# Side-chain swaps in a minibinder against RhiB

The target was rhizosphere induced protein RhiB from Flavobacteriaceae, possibly a single domain of it. The site combined a helical patch, neighbouring loops and the C-terminal end of the chain.

Target sequence: MIPTFTNFNSDTPVGAIISYAGIISTPVSSPPDTAQVYTAAKSETGITNNIEGYGWMVCDGRLLYCRAYPELFQALGFLYSLEGEPTDVNDNLPADQQFRIPDYRGYFLRGSSGSSENDPDFDKRTLVNQKEPTATNLNKIGSVQEDTLQEHKHQYSKASKPTSPVQPGSTPVPLAVDTPDLTGGATSAIDANPINGNVRISLETRPKNMYVNYLIKYAYVR

Starting binder, 66 residues in three helices: GDDDDDDPEVEALVREFAEAYRAFQDGGGDPLANRRNVLAVRDKMYEKAPKWSAFISAINRAFALL

Predicted complex (target, then binder):
Amino acid sequence: MIPTFTNFNSDTPVGAIISYAGIISTPVSSPPDTAQVYTAAKSETGITNNIEGYGWMVCDGRLLYCRAYPELFQALGFLYSLEGEPTDVNDNLPADQQFRIPDYRGYFLRGSSGSSENDPDFDKRTLVNQKEPTATNLNKIGSVQEDTLQEHKHQYSKASKPTSPVQPGSTPVPLAVDTPDLTGGATSAIDANPINGNVRISLETRPKNMYVNYLIKYAYVR
Amino acid sequence: GDDDDDDPEVEALVREFAEAYRAFQDGGGDPLANRRNVLAVRDKMYEKAPKWSAFISAINRAFALL
């Protein structure tokens, strides 16, 4: 037997997120319903696939018992609570107290802006799963932001109305065409030289993408 | 009592948790059975140290043994 030096502190921190390209066996349905998101007991009674046996689980917003996942609860606290769920850790938590992991399904993950200016709308984000958005400065981990179309306008010239009807025998007066105006907003682009298949329209503004599973580390495994 | 949280039974469970967790970390045997054993020891530990701060302190002391 060859001795090893695998005892360094090299383990991935609990709370870390990875992208996982493999299939994860899911228990019952696609798409999952709200009841699956709230039934943390299933994750406590059995590992749904081999990856969860190695200290990782899918970020699906599920509830977990705090006492069964204390490392993860120590990392997350109540950061992902829904409205009406606890927000404060204290000594008198019920024995059956639960907390949520994030639900990353269908999201792109973005580095938090912090004190940078890399997210120009950093103060217009909402908290995860709140019914009412807040208008506060939400630079918080776990906050969300909807897709948007960047504001833009196009100049055009419009004809001015004549100031009076054209009278018989008068010299024609050209319409004034120097009244600038702006288009109302973004629309499907129709250019003078269209290229087939270059304009894509769908239910959201998004980059080309490929699905992965987002997994969260819930336990230290060597 | 102020010193009631220094229960020798809790300290024995701290050591038992560290042993169970080490077996789970090492991956030998049946990984799912090892995970269930870790949870069983945590349940005992929470029963004896039900204040959250005492429970987390016990977990942290167990991790210091790893």
């Amino acid at each position: 037997m060859i001795p090893t030096f695998t005892n360094f502190n090299s383990d991935t921190p609990v709370g870390a997120i990875i992208s996982y390209a493999g299939i994860i066996s899911t228990p019952v349905s696609s798409p999952p319903d709200t009841a699956q998101v709230y039934t943390a007991a299933k994750s406590e009674t059995g590992i749904t696939n081999n990856i969860e046996g190695y200290g990782w689980m899918v970020c699906d917003g599920r509830l977990l018992y705090c006492r069964a996942y204390p490392e993860l609860f120590q990392a997350l606290g109540f950061l992902y609570s829904l409205e009406g769920e606890p927000t404060d850790v204290n000594d008198n938590l019920p024995a059956d107290q639960q907390f949520r992991i994030p639900d990353y399904r269908g999201y792109f993950l973005r580095g938090s802006s912090g004190s940078s200016e890399n997210d120009p709308d950093f103060d217009k984000r909402t908290l995860v799963n709140q019914k009412e958005p807040t208008a506060t400065n939400l630079n918080k981990i776990g906050s969300v932001q909807e897709d948007t179309l960047q504001e833009h306008k196009h100049q055009y010239s419009k004809a001015s109305k004549p100031t009076s009807p054209v009278q018989p025998g008068s010299t024609p007066v050209p319409l004034a065409v120097d009244t600038p105006d702006l288009t109302g907003g973004a629309t499907s682009a129709i250019d003078a030289n269209p290229i087939n298949g270059n304009v894509r329209i769908s239910l959201e503004t998004r980059p080309k993408n490929m699905y992965v599973n987002y997994l969260i580390k819930y336990a230290y495994v060597r | 009592g102020d010193d009631d949280d220094d229960d020798p039974e809790v300290e024995a469970l701290v050591r038992e948790f560290a042993e169970a967790y080490r077996a789970f970390q090492d991956g030998g045997g049946d990984p799912l059975a090892n995970r269930r054993n870790v949870l069983a020891v945590r349940d005992k530990m929470y029963e004896k140290a039900p204040k959250w701060s005492a429970f987390i302190s016990a977990i942290n002391r167990a991790f210091a043994l790893l």

All structures were predicted, and every outcome was computed from their interfaces rather than measured. Each trial made swaps in the running best binder, initially the starting design.

## Trial 1: tyrosine 21 to methionine, phenylalanine 55 to tyrosine

In the binder's first helix, Tyr21 hydrogen-bonded to target Glu71 and the Tyr220 backbone. Phe55, in its third, lay against target Arg67 and Pro70. The prediction was a setback, and the starting design stayed. The variant could not be placed reliably. Lost tyrosine hydrogen bonds or the added hydroxyl at 55 might have been responsible.

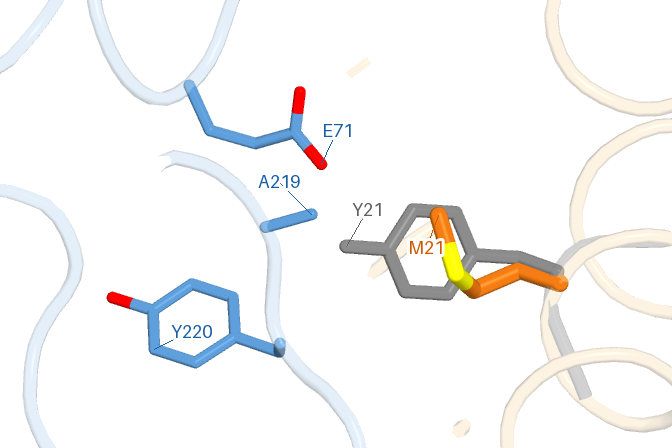
Tyrosine 21 to methionine, overlaid on the earlier pose, with the old side chain gray, the new orange, and target Glu71, Ala219 and Tyr220 blue. Dashes in these pictures mark polar contacts in a single prediction; the description keeps to bonds found in a majority of the models.

## Trial 2: phenylalanine 24 to tryptophan, phenylalanine 63 to histidine

Binder Phe24, in helix 1, touched target Ala219 and Val221, while Phe63, in helix 3, touched target Glu71. The predicted effect on binding was an improvement, and both swaps were kept.

Trp24 retained those contacts, reached target Tyr218 and hydrogen-bonded to the Gly53 backbone. His63 hydrogen-bonded to target Glu71, which lost its bond to binder Tyr21. Both new rings offered an NH donor, plausibly suiting these oxygen acceptors.

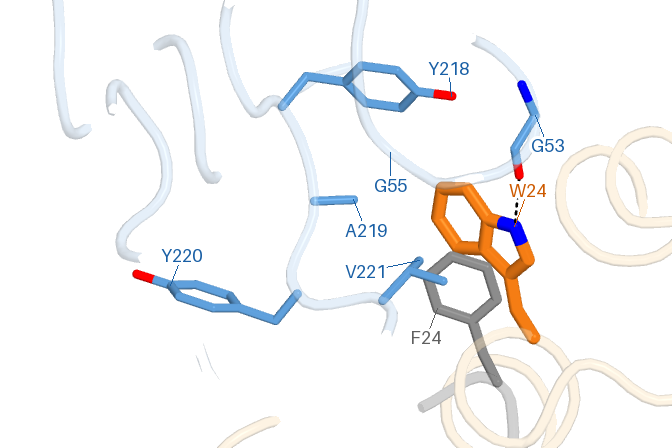
Phenylalanine 24 to tryptophan, with target Gly53, Tyr218, Ala219 and Val221.

## Trial 3: arginine 36 to tyrosine, tryptophan 52 to glutamate

Binder Arg36, in helix 2, had no consistent partner, whereas Trp52, in helix 3, rested against target Cys66, Arg67 and Phe73. According to the model, the pair likely diminished binding greatly, and it was dropped. No dependable pose emerged. Trading a broad aromatic face for a carboxylate seemed the likelier cause.

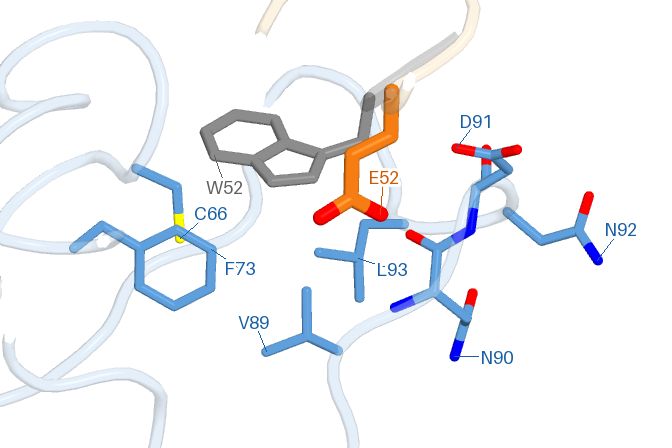
Tryptophan 52 to glutamate, overlaid on the earlier pose, with target Cys66, Phe73 and Asp91.

## Trial 4: glutamine 25 to phenylalanine, leucine 32 to lysine

Binder Gln25, in helix 1, hydrogen-bonded to the target's Tyr220 backbone, and Leu32, in helix 2, touched target Asn50. The model expected diminished binding, so neither swap stayed. Phe25 lay along target Tyr220, Val221 and Arg222 without that bond, and Lys32 found no lasting partner. The added packing apparently did not repay the losses.

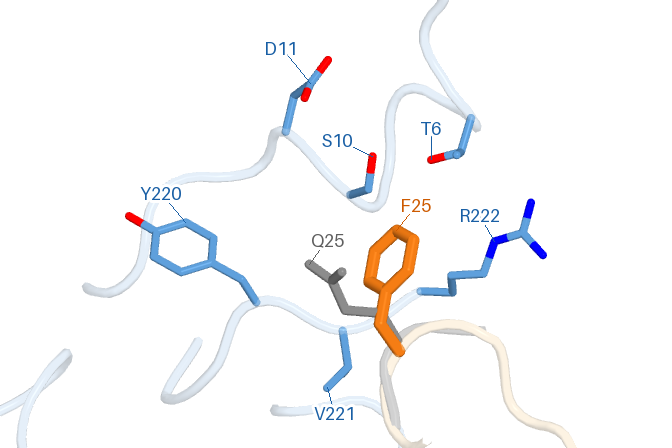
Glutamine 25 to phenylalanine, with target Tyr220, Val221 and Arg222.

## Trial 5: leucine 39 to valine, isoleucine 56 to valine

Binder Leu39, in helix 2, touched target Ala68, and Ile56, in helix 3, touched target Pro70. The modelled interaction was essentially unaffected, and the running best stood. Val39 lost steady contact, while Val56 met target Gln74 instead. Both positions seemed to tolerate a smaller hydrophobic residue.

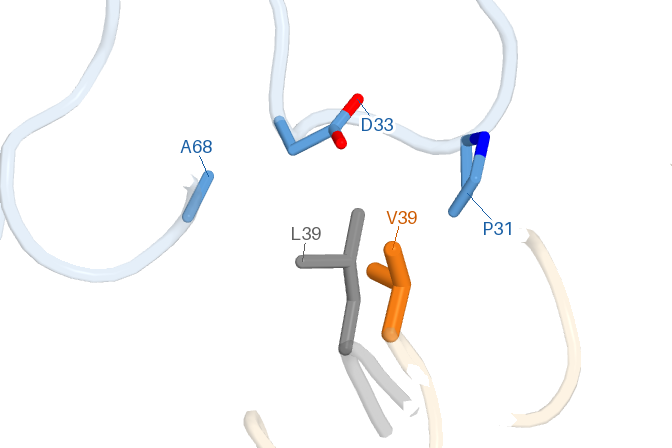
Leucine 39 to valine, with target Pro31, Asp33 and Ala68.

## Trial 6: tryptophan 24 to phenylalanine, tryptophan 52 to methionine

Binder Trp24 bridged the target's Gly53 and C-terminal stretch, and Trp52 covered target Cys66, Arg67 and Phe73. The computed result was a large setback, and both swaps were discarded. No trustworthy placement was found. Methionine's hydrophobicity may have been no substitute for an indole, though position 24 also lost its donor.

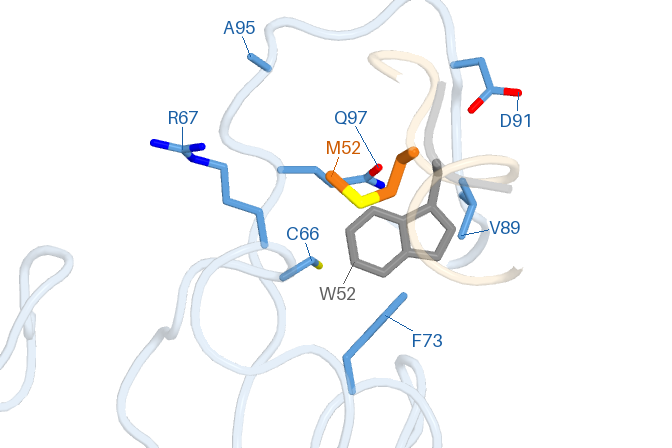
Tryptophan 52 to methionine, with target Cys66, Arg67 and Phe73.

## Trial 7: lysine 51 to arginine, isoleucine 56 to glutamate

Lys51, in a binder loop, grazed target Asp91, and binder Ile56 sat against target Pro70. Against the running best, the predicted effect was a large reduction, and the pair was rejected. The pose was too uncertain to read. Since arginine preserved the charge at 51, a carboxylate beside the nonpolar proline ring was the stronger suspect.

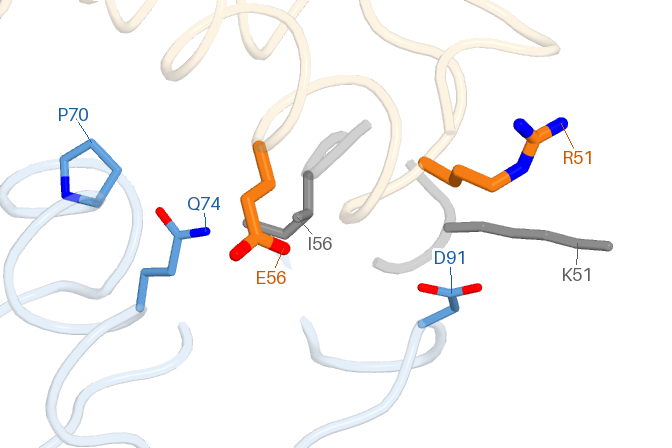
Isoleucine 56 to glutamate and lysine 51 to arginine, with target Pro70, Gln74 and Asp91.

## Trial 8: tyrosine 46 to phenylalanine, isoleucine 56 to leucine

Binder Tyr46, in helix 2, touched target Ala95, and Ile56 still met target Pro70. The model suggested that the swaps likely enhanced binding, and both were carried forward.

Phe46 kept its contact, while Leu56 spread across target Pro70, Phe73 and Gln74. Binder Trp52 gained contact with target Ala95 and a hydrogen bond to the Pro94 backbone. Leucine's branching may have fitted better, though removing the hydroxyl at 46 could also have helped.

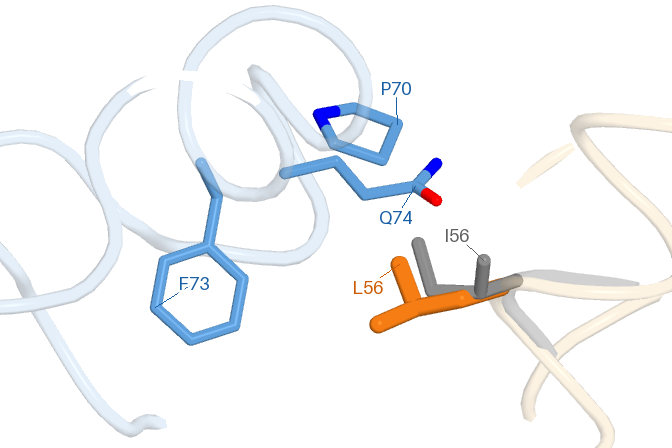
Isoleucine 56 to leucine, with target Pro70, Phe73 and Gln74.

## Trial 9: leucine 32 to glutamine, histidine 63 to phenylalanine

Binder Leu32 now only brushed target Tyr38, while His63 hydrogen-bonded to target Glu71. Given these swaps, the model expected weaker binding, and neither was kept. Gln32 had no regular partner. Phe63 touched target Glu71 and Tyr220 but could not donate a hydrogen bond. That loss may have mattered, although binder Tyr21 regained its bond to the glutamate.

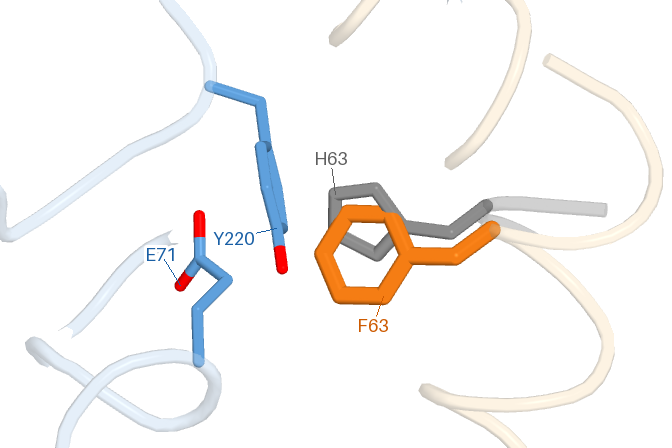
Histidine 63 to phenylalanine, with target Glu71 and Tyr220.

## Trial 10: tyrosine 21 to glutamine, isoleucine 59 to valine

Binder Tyr21 leaned on target Tyr220 and bonded to its backbone, while Ile59, in helix 3, touched target Pro70 and Glu71. The predicted interaction was about the same, leaving the running best in place. Gln21 preserved the backbone bond and Val59 the packing, which probably explained the tolerance.

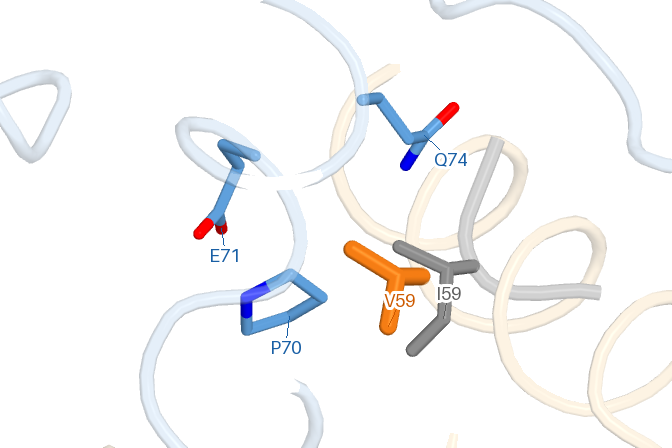
Isoleucine 59 to valine, with target Pro70, Glu71 and Gln74.

## Trial 11: arginine 35 to histidine, tryptophan 52 to isoleucine

Binder Arg35, in helix 2, touched target Val37 and hydrogen-bonded to Tyr69. Binder Trp52 lay against target Cys66, Arg67 and the Asp91 to Ala95 loop, hydrogen-bonding to that loop. The prediction was a severe setback, and the pair was dropped.

The binder shifted, with His35 just reaching target Tyr218 and Ile52 touching only target Arg67 and Leu93. The smaller residues apparently could not sustain the packing and hydrogen bonds.

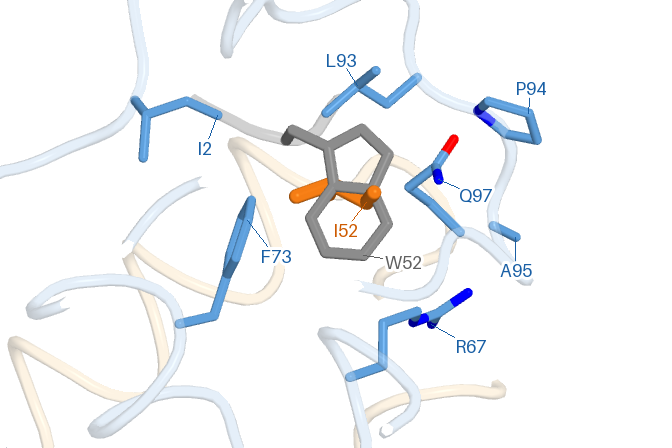
Tryptophan 52 to isoleucine, with target Arg67, Leu93, Pro94 and Ala95.

## Trial 12: arginine 35 to tryptophan, leucine 56 to threonine

Binder Arg35 engaged target Val37 and Tyr69, and Leu56 covered target Pro70, Phe73 and Gln74. The computed effect was a reduction in binding, so neither swap stayed. Trp35 kept the bond to target Tyr69 and reached Tyr218 and Ala219, but Thr56 merely skimmed target Gln74. Lost hydrophobic coverage at 56 was a plausible cause.

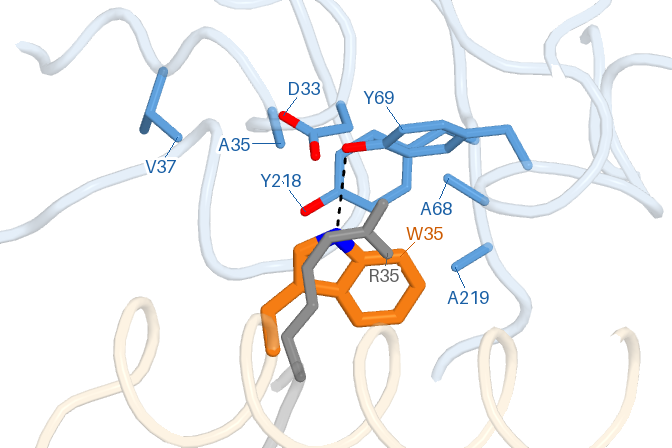
Arginine 35 to tryptophan, with target Val37, Tyr69, Tyr218 and Ala219.

## Trial 13: leucine 32 to phenylalanine, arginine 42 to lysine

In the binder's second helix, Leu32 grazed target Tyr38, and Arg42 touched target Ala68. By the model's account, the pair likely enhanced binding, and it entered the running best.

Phe32 settled against target Glu52 and Gly53. Lys42 touched target Ala68 and Pro70, bonded to the Ala68 backbone and formed a salt bridge with Glu71. Binder Asp43 also paired with target Arg67. Ring packing, charge pairing or both could have contributed.

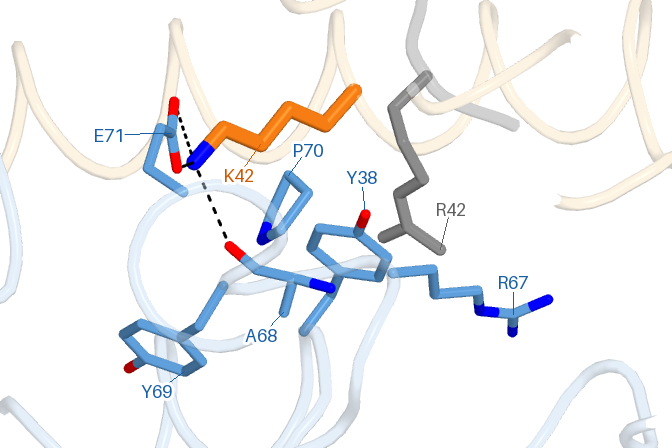
Arginine 42 to lysine, with target Ala68, Pro70 and Glu71.

## Trial 14: alanine 20 to valine, lysine 42 to leucine

Binder Ala20, in helix 1, made no persistent target contact, while Lys42 engaged target Ala68, Pro70 and Glu71. The model expected improved binding, and both swaps were kept.

Leu42 gave up the polar bonds but stayed against target Ala68 and Pro70, and binder Arg35 took over the Ala68 backbone bond. The salt bridge thus seemed dispensable beside this nonpolar patch. Val20 still lacked a target partner, so contacts could not explain any contribution from it.

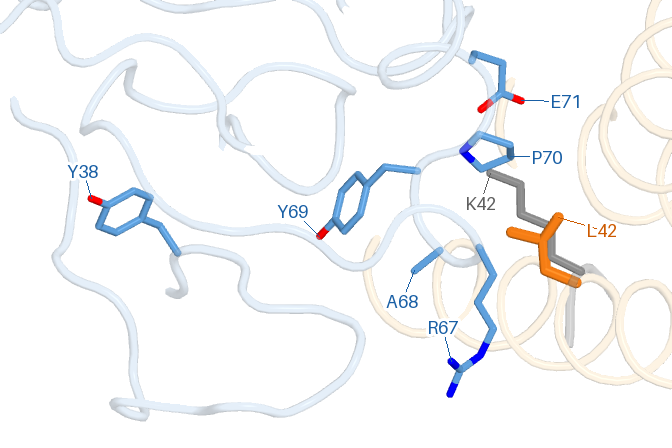
Lysine 42 to leucine, with target Ala68, Pro70 and Glu71.

## Trial 15: tryptophan 24 to leucine, glutamine 25 to lysine

Binder Trp24 contacted target Gly53, Tyr218, Ala219 and Val221, and Gln25 bonded to the target's Tyr220 backbone. The modelled interaction was roughly unaffected, and the running best stood. In a shifted pose, Leu24 touched only target Val221, and Lys25 made a main-chain hydrogen bond with target Arg222. The contacts did not readily explain why losing the indole cost so little.

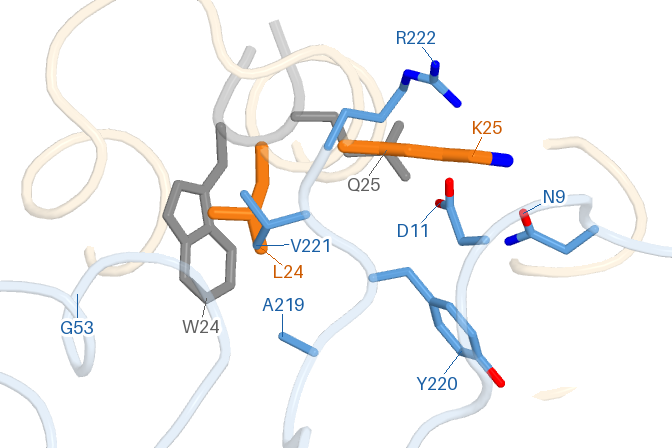
Tryptophan 24 to leucine and glutamine 25 to lysine, with target Gly53, Tyr220, Val221 and Arg222.

## The resulting design and the target's preferences

The overall best came from trial 14 and was predicted to be far better than the start, with a confidently modelled interface. It carried Val20, Trp24, Phe32, Leu42, Phe46, Leu56 and His63.

Final sequence: GDDDDDDPEVEALVREFAEVYRAWQDGGGDPFANRRNVLAVLDKMFEKAPKWSAFLSAINRAHALL

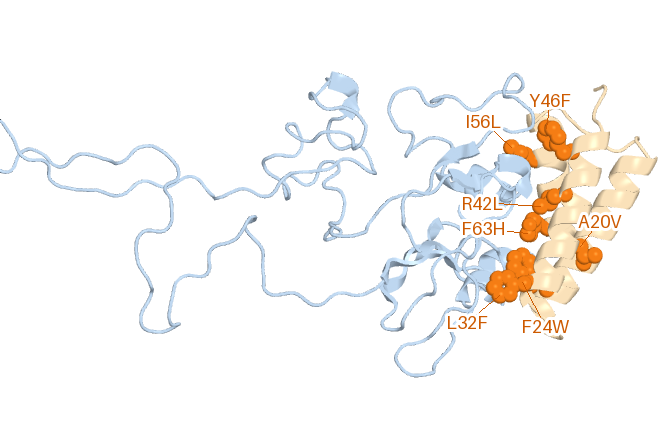
The final complex, with the target pale blue, the binder pale orange and the changed side chains as orange spheres.

Because swaps came in pairs, individual preferences remained inferences. The predictions most clearly favoured tryptophan at binder position 52, against target Cys66, Arg67 and the Asp91 to Ala95 loop. Every variant replacing it fared far worse. Around target Ala68, Pro70 and Phe73, they favoured aliphatic binder residues, particularly leucine at 42 and 56, with valine tolerated at 39 and 59.

Elsewhere on the binder, they favoured phenylalanine at 32 and 46, histidine at 63 facing target Glu71, and a donor at 21 for the target's Tyr220 backbone. Tryptophan suited 24 without appearing essential, and Arg35 was best left in place. The predictions argued against shrinking 52, putting glutamate or threonine at 56, and putting lysine or glutamine at 32.